# Reshaping a minibinder against an Aeromicrobium DUF6318 protein

A tryptophan marked this site, lying on a strand among phenylalanines and tyrosines, with helices close by. It belonged to our target, a DUF6318 domain-containing protein from Aeromicrobium, and facing it was a 72-residue minibinder. Every structure and binding outcome here was computed rather than measured.

Target sequence: MRKVIAGVALLLTLSACGEDGTDTAPTAPASSEPAAVEQPSDPAEKPTRPEPEQTAEGAEAYTDYVIRMLAYTLATPDRESILDEARGECAPCATVAQTGMGLGDEVYAYSGPLTIDIEDAEVTDDTATVRASFRAPSAQILDPQTNVVSGEFPAESSEFDYHLQWVDGSWKVRTWTLPGQAP

Starting binder: RLPGRRRSDITRIRVRPKGSDDPFEEVNVSLSPPLYLMSLASLEDYELEVEFSDGHVEVLSTEELLEVVQNR

Let us get our bearings. The tryptophan was the target's W176, and the binder's first helix laid M38 against it. The loop before that helix hydrogen-bonded to the target's E156, while the binder's terminal R72 formed a salt bridge with the target's E106. Each round was built on the running best and compared with it, beginning with this design.

## Round 1: L37A

L37A ranked lower. The binder's leucine had rested against V96 and T99 on a target helix, and with alanine the complex could not be placed reliably. A lone methyl group was probably too short to cover that surface. The starting design stayed.

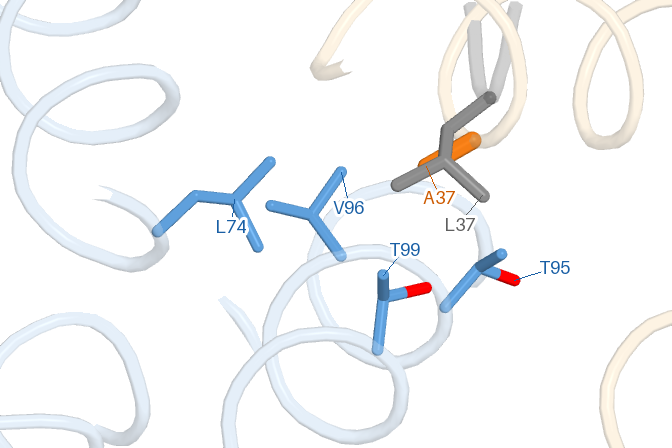
L37A beside the target's L74, V96 and T99, with the old side chain gray, the new one orange and target residues blue. The close-ups each come from a single predicted structure, whose polar contacts are dashed; the description keeps to bonds found in a majority of the models.

## Round 2: P34E/L37Q/L43M

The calculation strongly disfavored P34E/L37Q/L43M, and it was dropped. No dependable pose emerged. The binder's P34 had nestled against the target's A71, Y110 and F134, whereas its L43 had only grazed the target's L178. Burying polar groups at 34 and 37 was plausibly costly, though no mutation could be singled out.

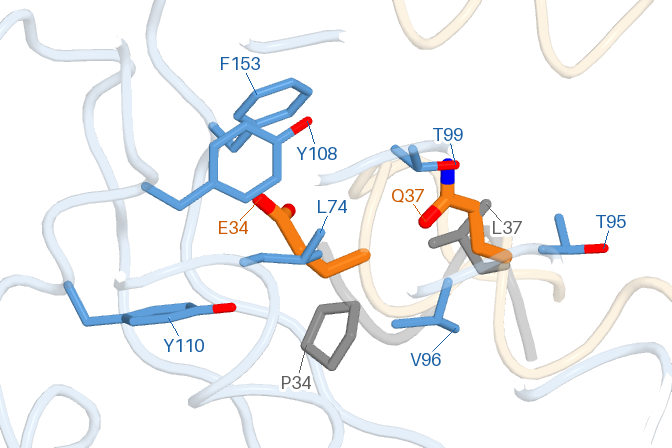
P34E and L37Q, overlaid on the earlier pose, near the target's V96, T99, Y108 and Y110.

## Round 3: S32D/P34N/Y46F

S32D/P34N/Y46F ranked below the running best and was set aside, its binding mode uncertain. The binder's S32 had hydrogen-bonded to the target's E156 and P154 backbone, and an aspartate there might have repelled the glutamate. Position 34 also turned polar, while the binder's Y46 had scarcely met the target.

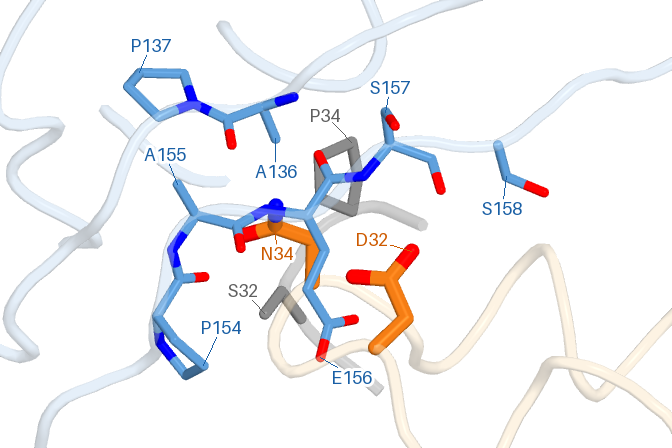
S32D and P34N, overlaid on the earlier pose, near the target's P154, E156 and S157.

## Round 4: Y36N/L37I/V69L

Y36N/L37I/V69L ranked about level, so the starting design remained. The pose shifted, and the binder's N36 touched the target's E156 in place of the tyrosine's hydrogen bond to the target's Y108. The binder's I37 met the target's L74, T99, Y108 and F153, and its L69 also reached F153. Meanwhile the binder's L31 lost its backbone bond to E156, so gains and losses may have cancelled.

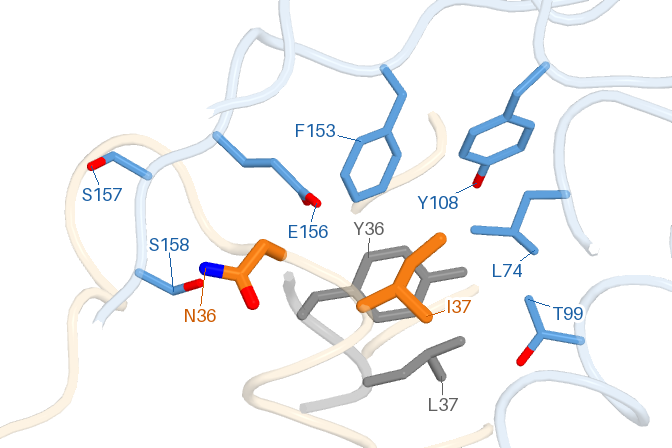
Y36N and L37I among the target's L74, T99, Y108, F153 and E156.

## Round 5: L31R

L31R was disfavored by the calculation and discarded. The binder's L31 had bonded to the target's E156 through its backbone, which an arginine could also offer. Yet the variant found no convincing pose, and the contacts did not explain why.

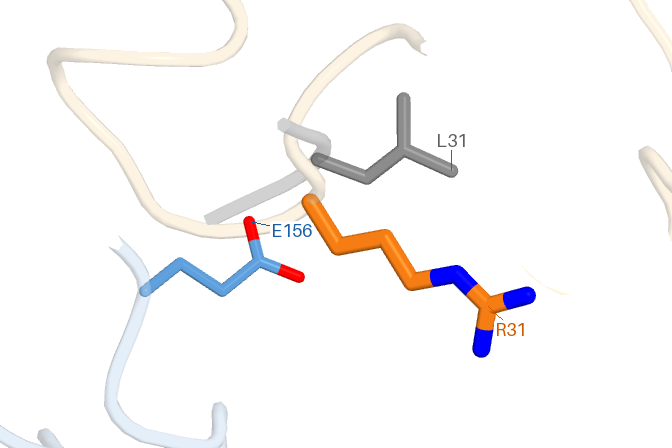
L31R beside the target's E156.

## Round 6: S30N/L35K/V69I

S30N/L35K/V69I ranked far lower, leaving the running best unchanged. Its placement was unreliable. The binder's S30 had hydrogen-bonded to the target's E156, and its L35 had leaned on the target's F134, E156 and S157. Disturbing either might have mattered more than altering V69, which only skimmed the target's F153.

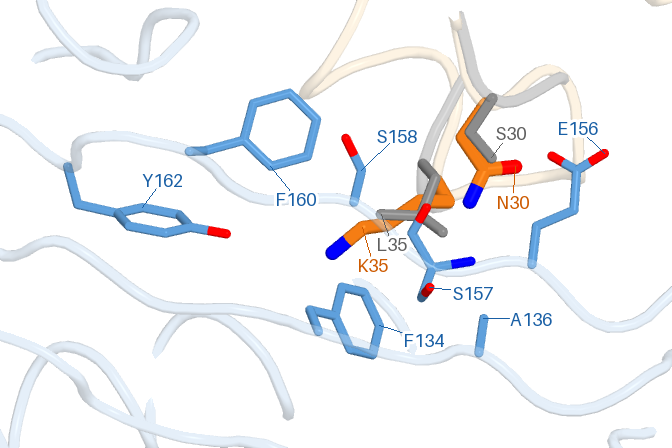
S30N and L35K, overlaid on the earlier pose, near the target's F134, E156 and S158.

## Round 7: L35A

The calculation strongly favored L35A, which became the running best. Where leucine had met the target's F134, E156 and S157, alanine sat against F134 and F160. The binder's S30 gained a hydrogen bond to the target's S158, and its S42 moved from the target's T177 to W176. The leucine had perhaps been too bulky to let the helix settle.

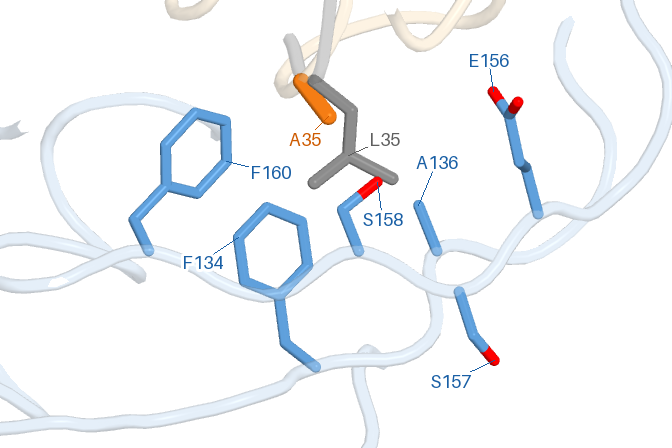
L35A facing the target's F134, E156, S157 and F160.

## Round 8: A41Q/S42Q/L66Q

A41Q/S42Q/L66Q fell far down the ranking and was not kept. The binder's A41 had fitted against the target's P92 and T95, and its L66 against T99. Its S42 had touched the target's W176 and hydrogen-bonded to Q181. The glutamines gave no trustworthy pose, possibly because they crowded spaces suited to small residues.

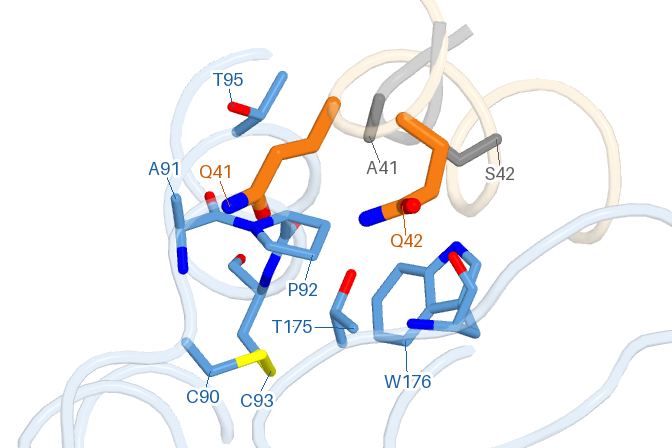
A41Q and S42Q, overlaid on the earlier pose, near the target's P92, T95 and W176.

## Round 9: L37V/M38Y/S39I

L37V/M38Y/S39I was heavily disfavored, and the L35A design stood. The binder's M38 had filled a pocket lined by the target's L70, F134, F160, Y162 and W176, where a rigid tyrosine might not fit. Valine also shortened the side chain facing the target's L74 and T99, and isoleucine added bulk beside its L178. With the pose unresolved, these effects could not be separated.

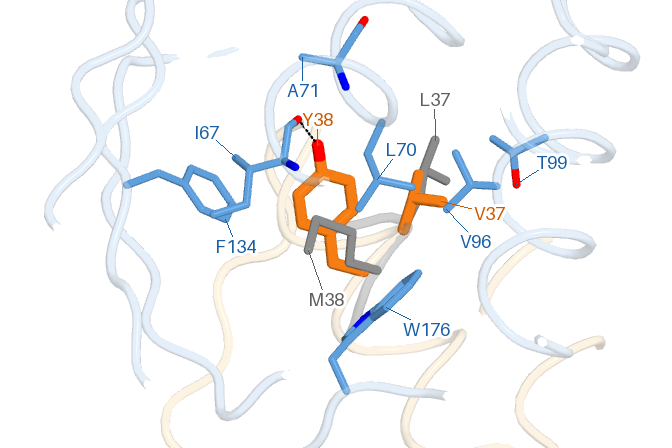
L37V and M38Y among the target's L70, V96, T99, F134 and W176.

## Round 10: R7L/L37A/R72V

R7L/L37A/R72V ranked much lower and was dropped, with no clear docking arrangement. The binder's R7 had hydrogen-bonded to the target's E152 backbone, and its R72 had engaged the target's E106, I141 and S150. Neither replacement side chain could make those polar bonds. However, L37A had already cost rank alone, so the arginines' share stayed unknown.

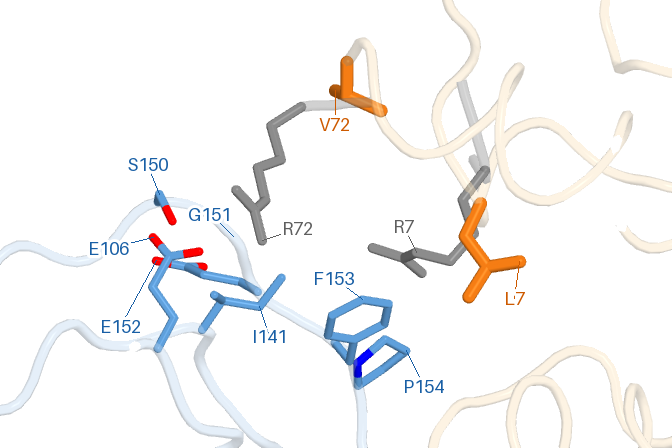
R7L and R72V, overlaid on the earlier pose, near the target's E106, S150, E152 and F153.

## Round 11: P34L/S39Q/S42A

P34L/S39Q/S42A ranked higher and joined L35A in the new running best. The binder's L34 kept the target's A71 and F134, trading Y110 for L70 and L74. Its A42 lay against the target's W176 and T177, and its Y46 now bonded to the target's Q181, as S42 had done. The binder's Q39 only brushed the target's F160 and L178. Fuller hydrophobic burial may have outweighed the hydrogen bonds lost at binder positions 7, 30 and 32, but the credit belonged to the set.

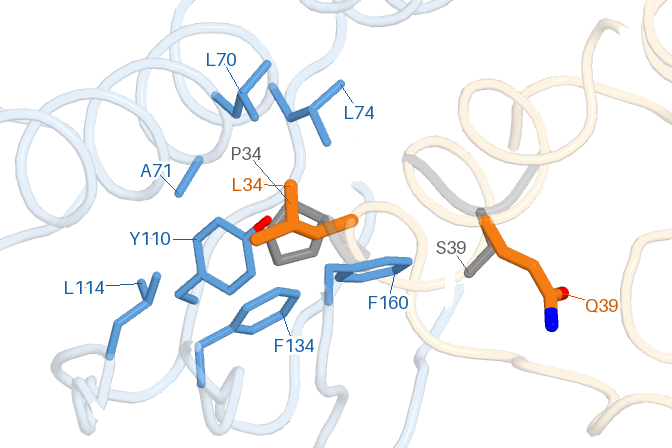
P34L and S39Q with the target's L70, A71, L74, F134 and F160.

## Round 12: M38L

With M38L the design ranked lower, so methionine stayed. Leucine kept the backbone hydrogen bond to the target's W176 and most of the pocket contacts, but no longer reached the target's Y162. The binder's N71 also lost its bond to the target's T99 backbone. Methionine's longer, unbranched chain seemed to fit this pocket better.

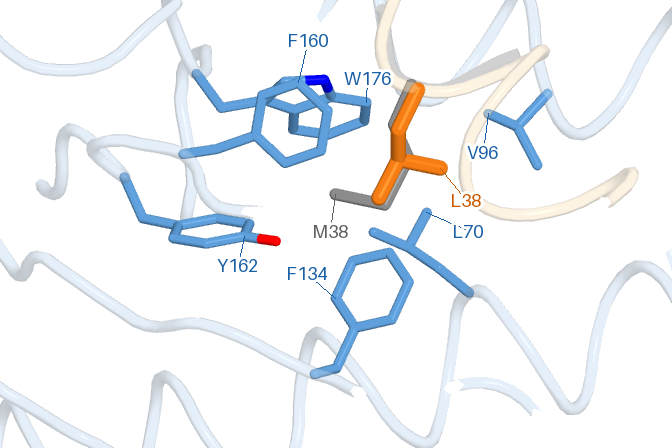
M38L amid the target's L70, F134, F160, Y162 and W176.

## Round 13: S32G/M38L/N71R

The calculation weighed heavily against S32G/M38L/N71R, and it was discarded. The binder's L38 again missed the target's Y162, and its G32 lost serine's backbone bond to the target's E156, although binder residues 34 and 35 gained such bonds. The binder's N71 had bonded to the target's T99 and Y108, but arginine found no lasting partner. The drop exceeded that of M38L alone, suggesting an added cost from the loop mutations.

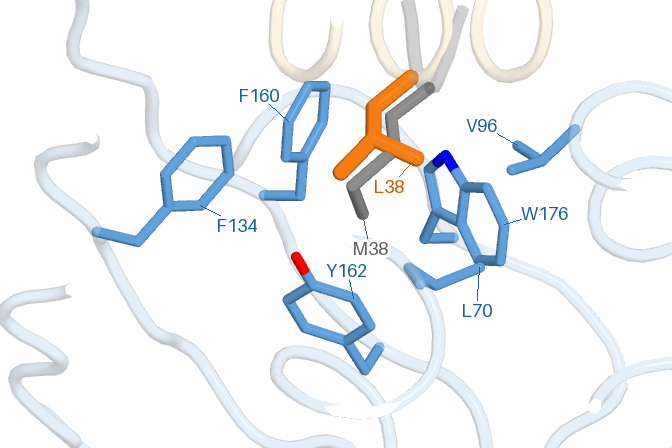
M38L near the target's L70, V96, F134, Y162 and W176.

## Round 14: S30N/Q70P/N71R

S30N/Q70P/N71R landed far below the running best, which held. In the binder's tail, P70 touched the target's T99 where glutamine had made no stable contact, and R71 exchanged asparagine's bonds for one to the target's G102 backbone. The binder's N30 and S32 both lost hydrogen bonds to the target's E156, a loss the new tail contacts apparently could not offset.

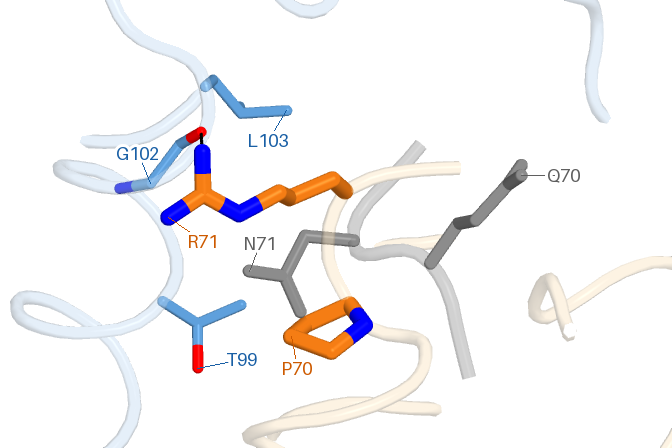
Q70P and N71R beside the target's T99, G102 and L103.

## Round 15: S30N

On its own, S30N was strongly disfavored, and serine was retained. Asparagine made no steady contact where serine had hydrogen-bonded to the target's E156, and the binder's neighboring L31 let go of the target's P154 and E156. Asparagine can donate hydrogen bonds too, so the trouble was probably geometric. This mutation may explain much of rounds 6 and 14.

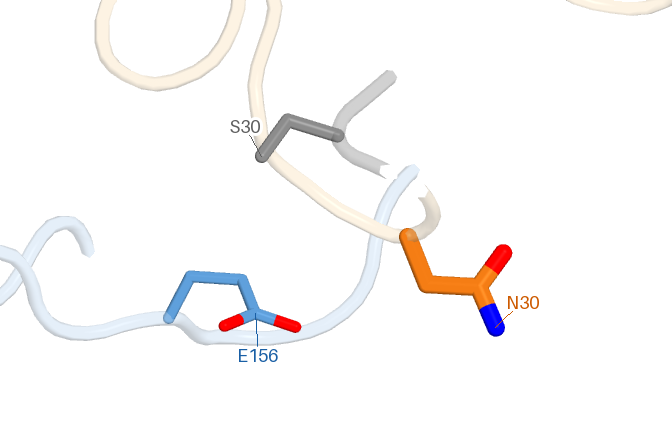
S30N beside the target's E156, with the old binder overlaid on the new pose.

## Round 16: S32G/E63R/N71R

S32G/E63R/N71R ranked lower and was not carried forward. Binder position 63 stayed clear of the target, while R71 reached the target's G102 and L103 and kept the backbone bond to Y108. Binder residues 30 to 32 all lost their hydrogen bonds to the target's E156, which bonded instead to the binder backbone at 34 and 35. Glycine's flexibility may have loosened the loop, though S32G was not tested alone.

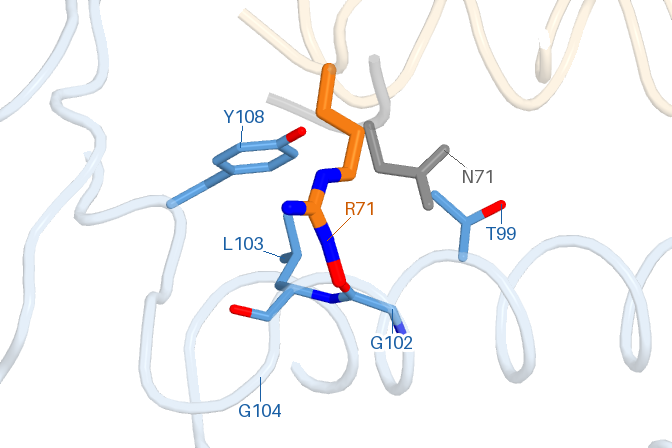
N71R near the target's T99, G102, L103 and Y108.

## Round 17: A35K/L66E/N71E

A35K/L66E/N71E ranked far lower and was dropped. The binder's A35 had lightly touched the target's F134 and F160, whereas lysine lay along the target's E156 and S158 and bonded to the S157 backbone. The binder's E66, like the leucine before it, made only glancing contact. Its E71 touched the target's T99 but lacked asparagine's hydrogen bonds. That loss, or renewed bulk at 35, could have been responsible.

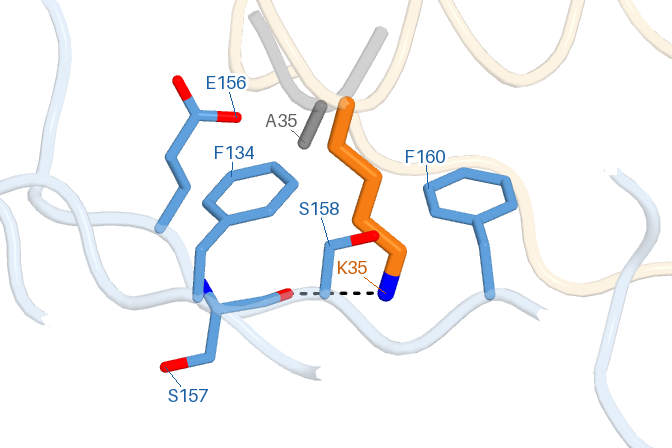
A35K facing the target's F134, E156, S157, S158 and F160.

## What this target wants

The overall best came from round 11 and carried P34L/L35A/S39Q/S42A. It ranked far higher than the start, with a confidently predicted interface.

Final binder: RLPGRRRSDITRIRVRPKGSDDPFEEVNVSLSPLAYLMQLAALEDYELEVEFSDGHVEVLSTEELLEVVQNR

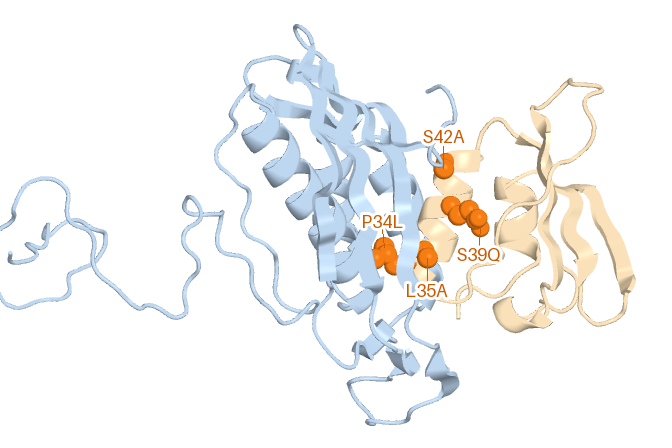
The final complex, target pale blue and binder pale orange, with side chains that differ from the start as orange spheres.

So what did the predictions favor? At the center, they favored a hydrophobic helix face, with binder M38 reaching into the target's aromatic pocket as far as Y162. Beside it they preferred a large aliphatic residue at 37, over the target's L74, V96 and T99, and a small alanine at 35. Leucine at 34, against the target's L70, A71, L74 and F134, and small residues at 41 and 42, against its W176, also belonged to the preferred design, though none was tested alone.

Around that core, the predictions favored serine at binder position 30, in a loop whose L31 and S32 backbones also held the target's E156. The modelled tail paired binder N71 with the target's T99 and Y108, and binder R72 with its E106, although those positions were only ever changed alongside others.

The clearest things to avoid, by these predictions, were asparagine at 30, arginine at 31, leucine at 35 or 38, and alanine at 37. Combined mutations also cautioned against polar side chains at 34 and 37, bulk at 41 and 42, and glycine or aspartate at 32.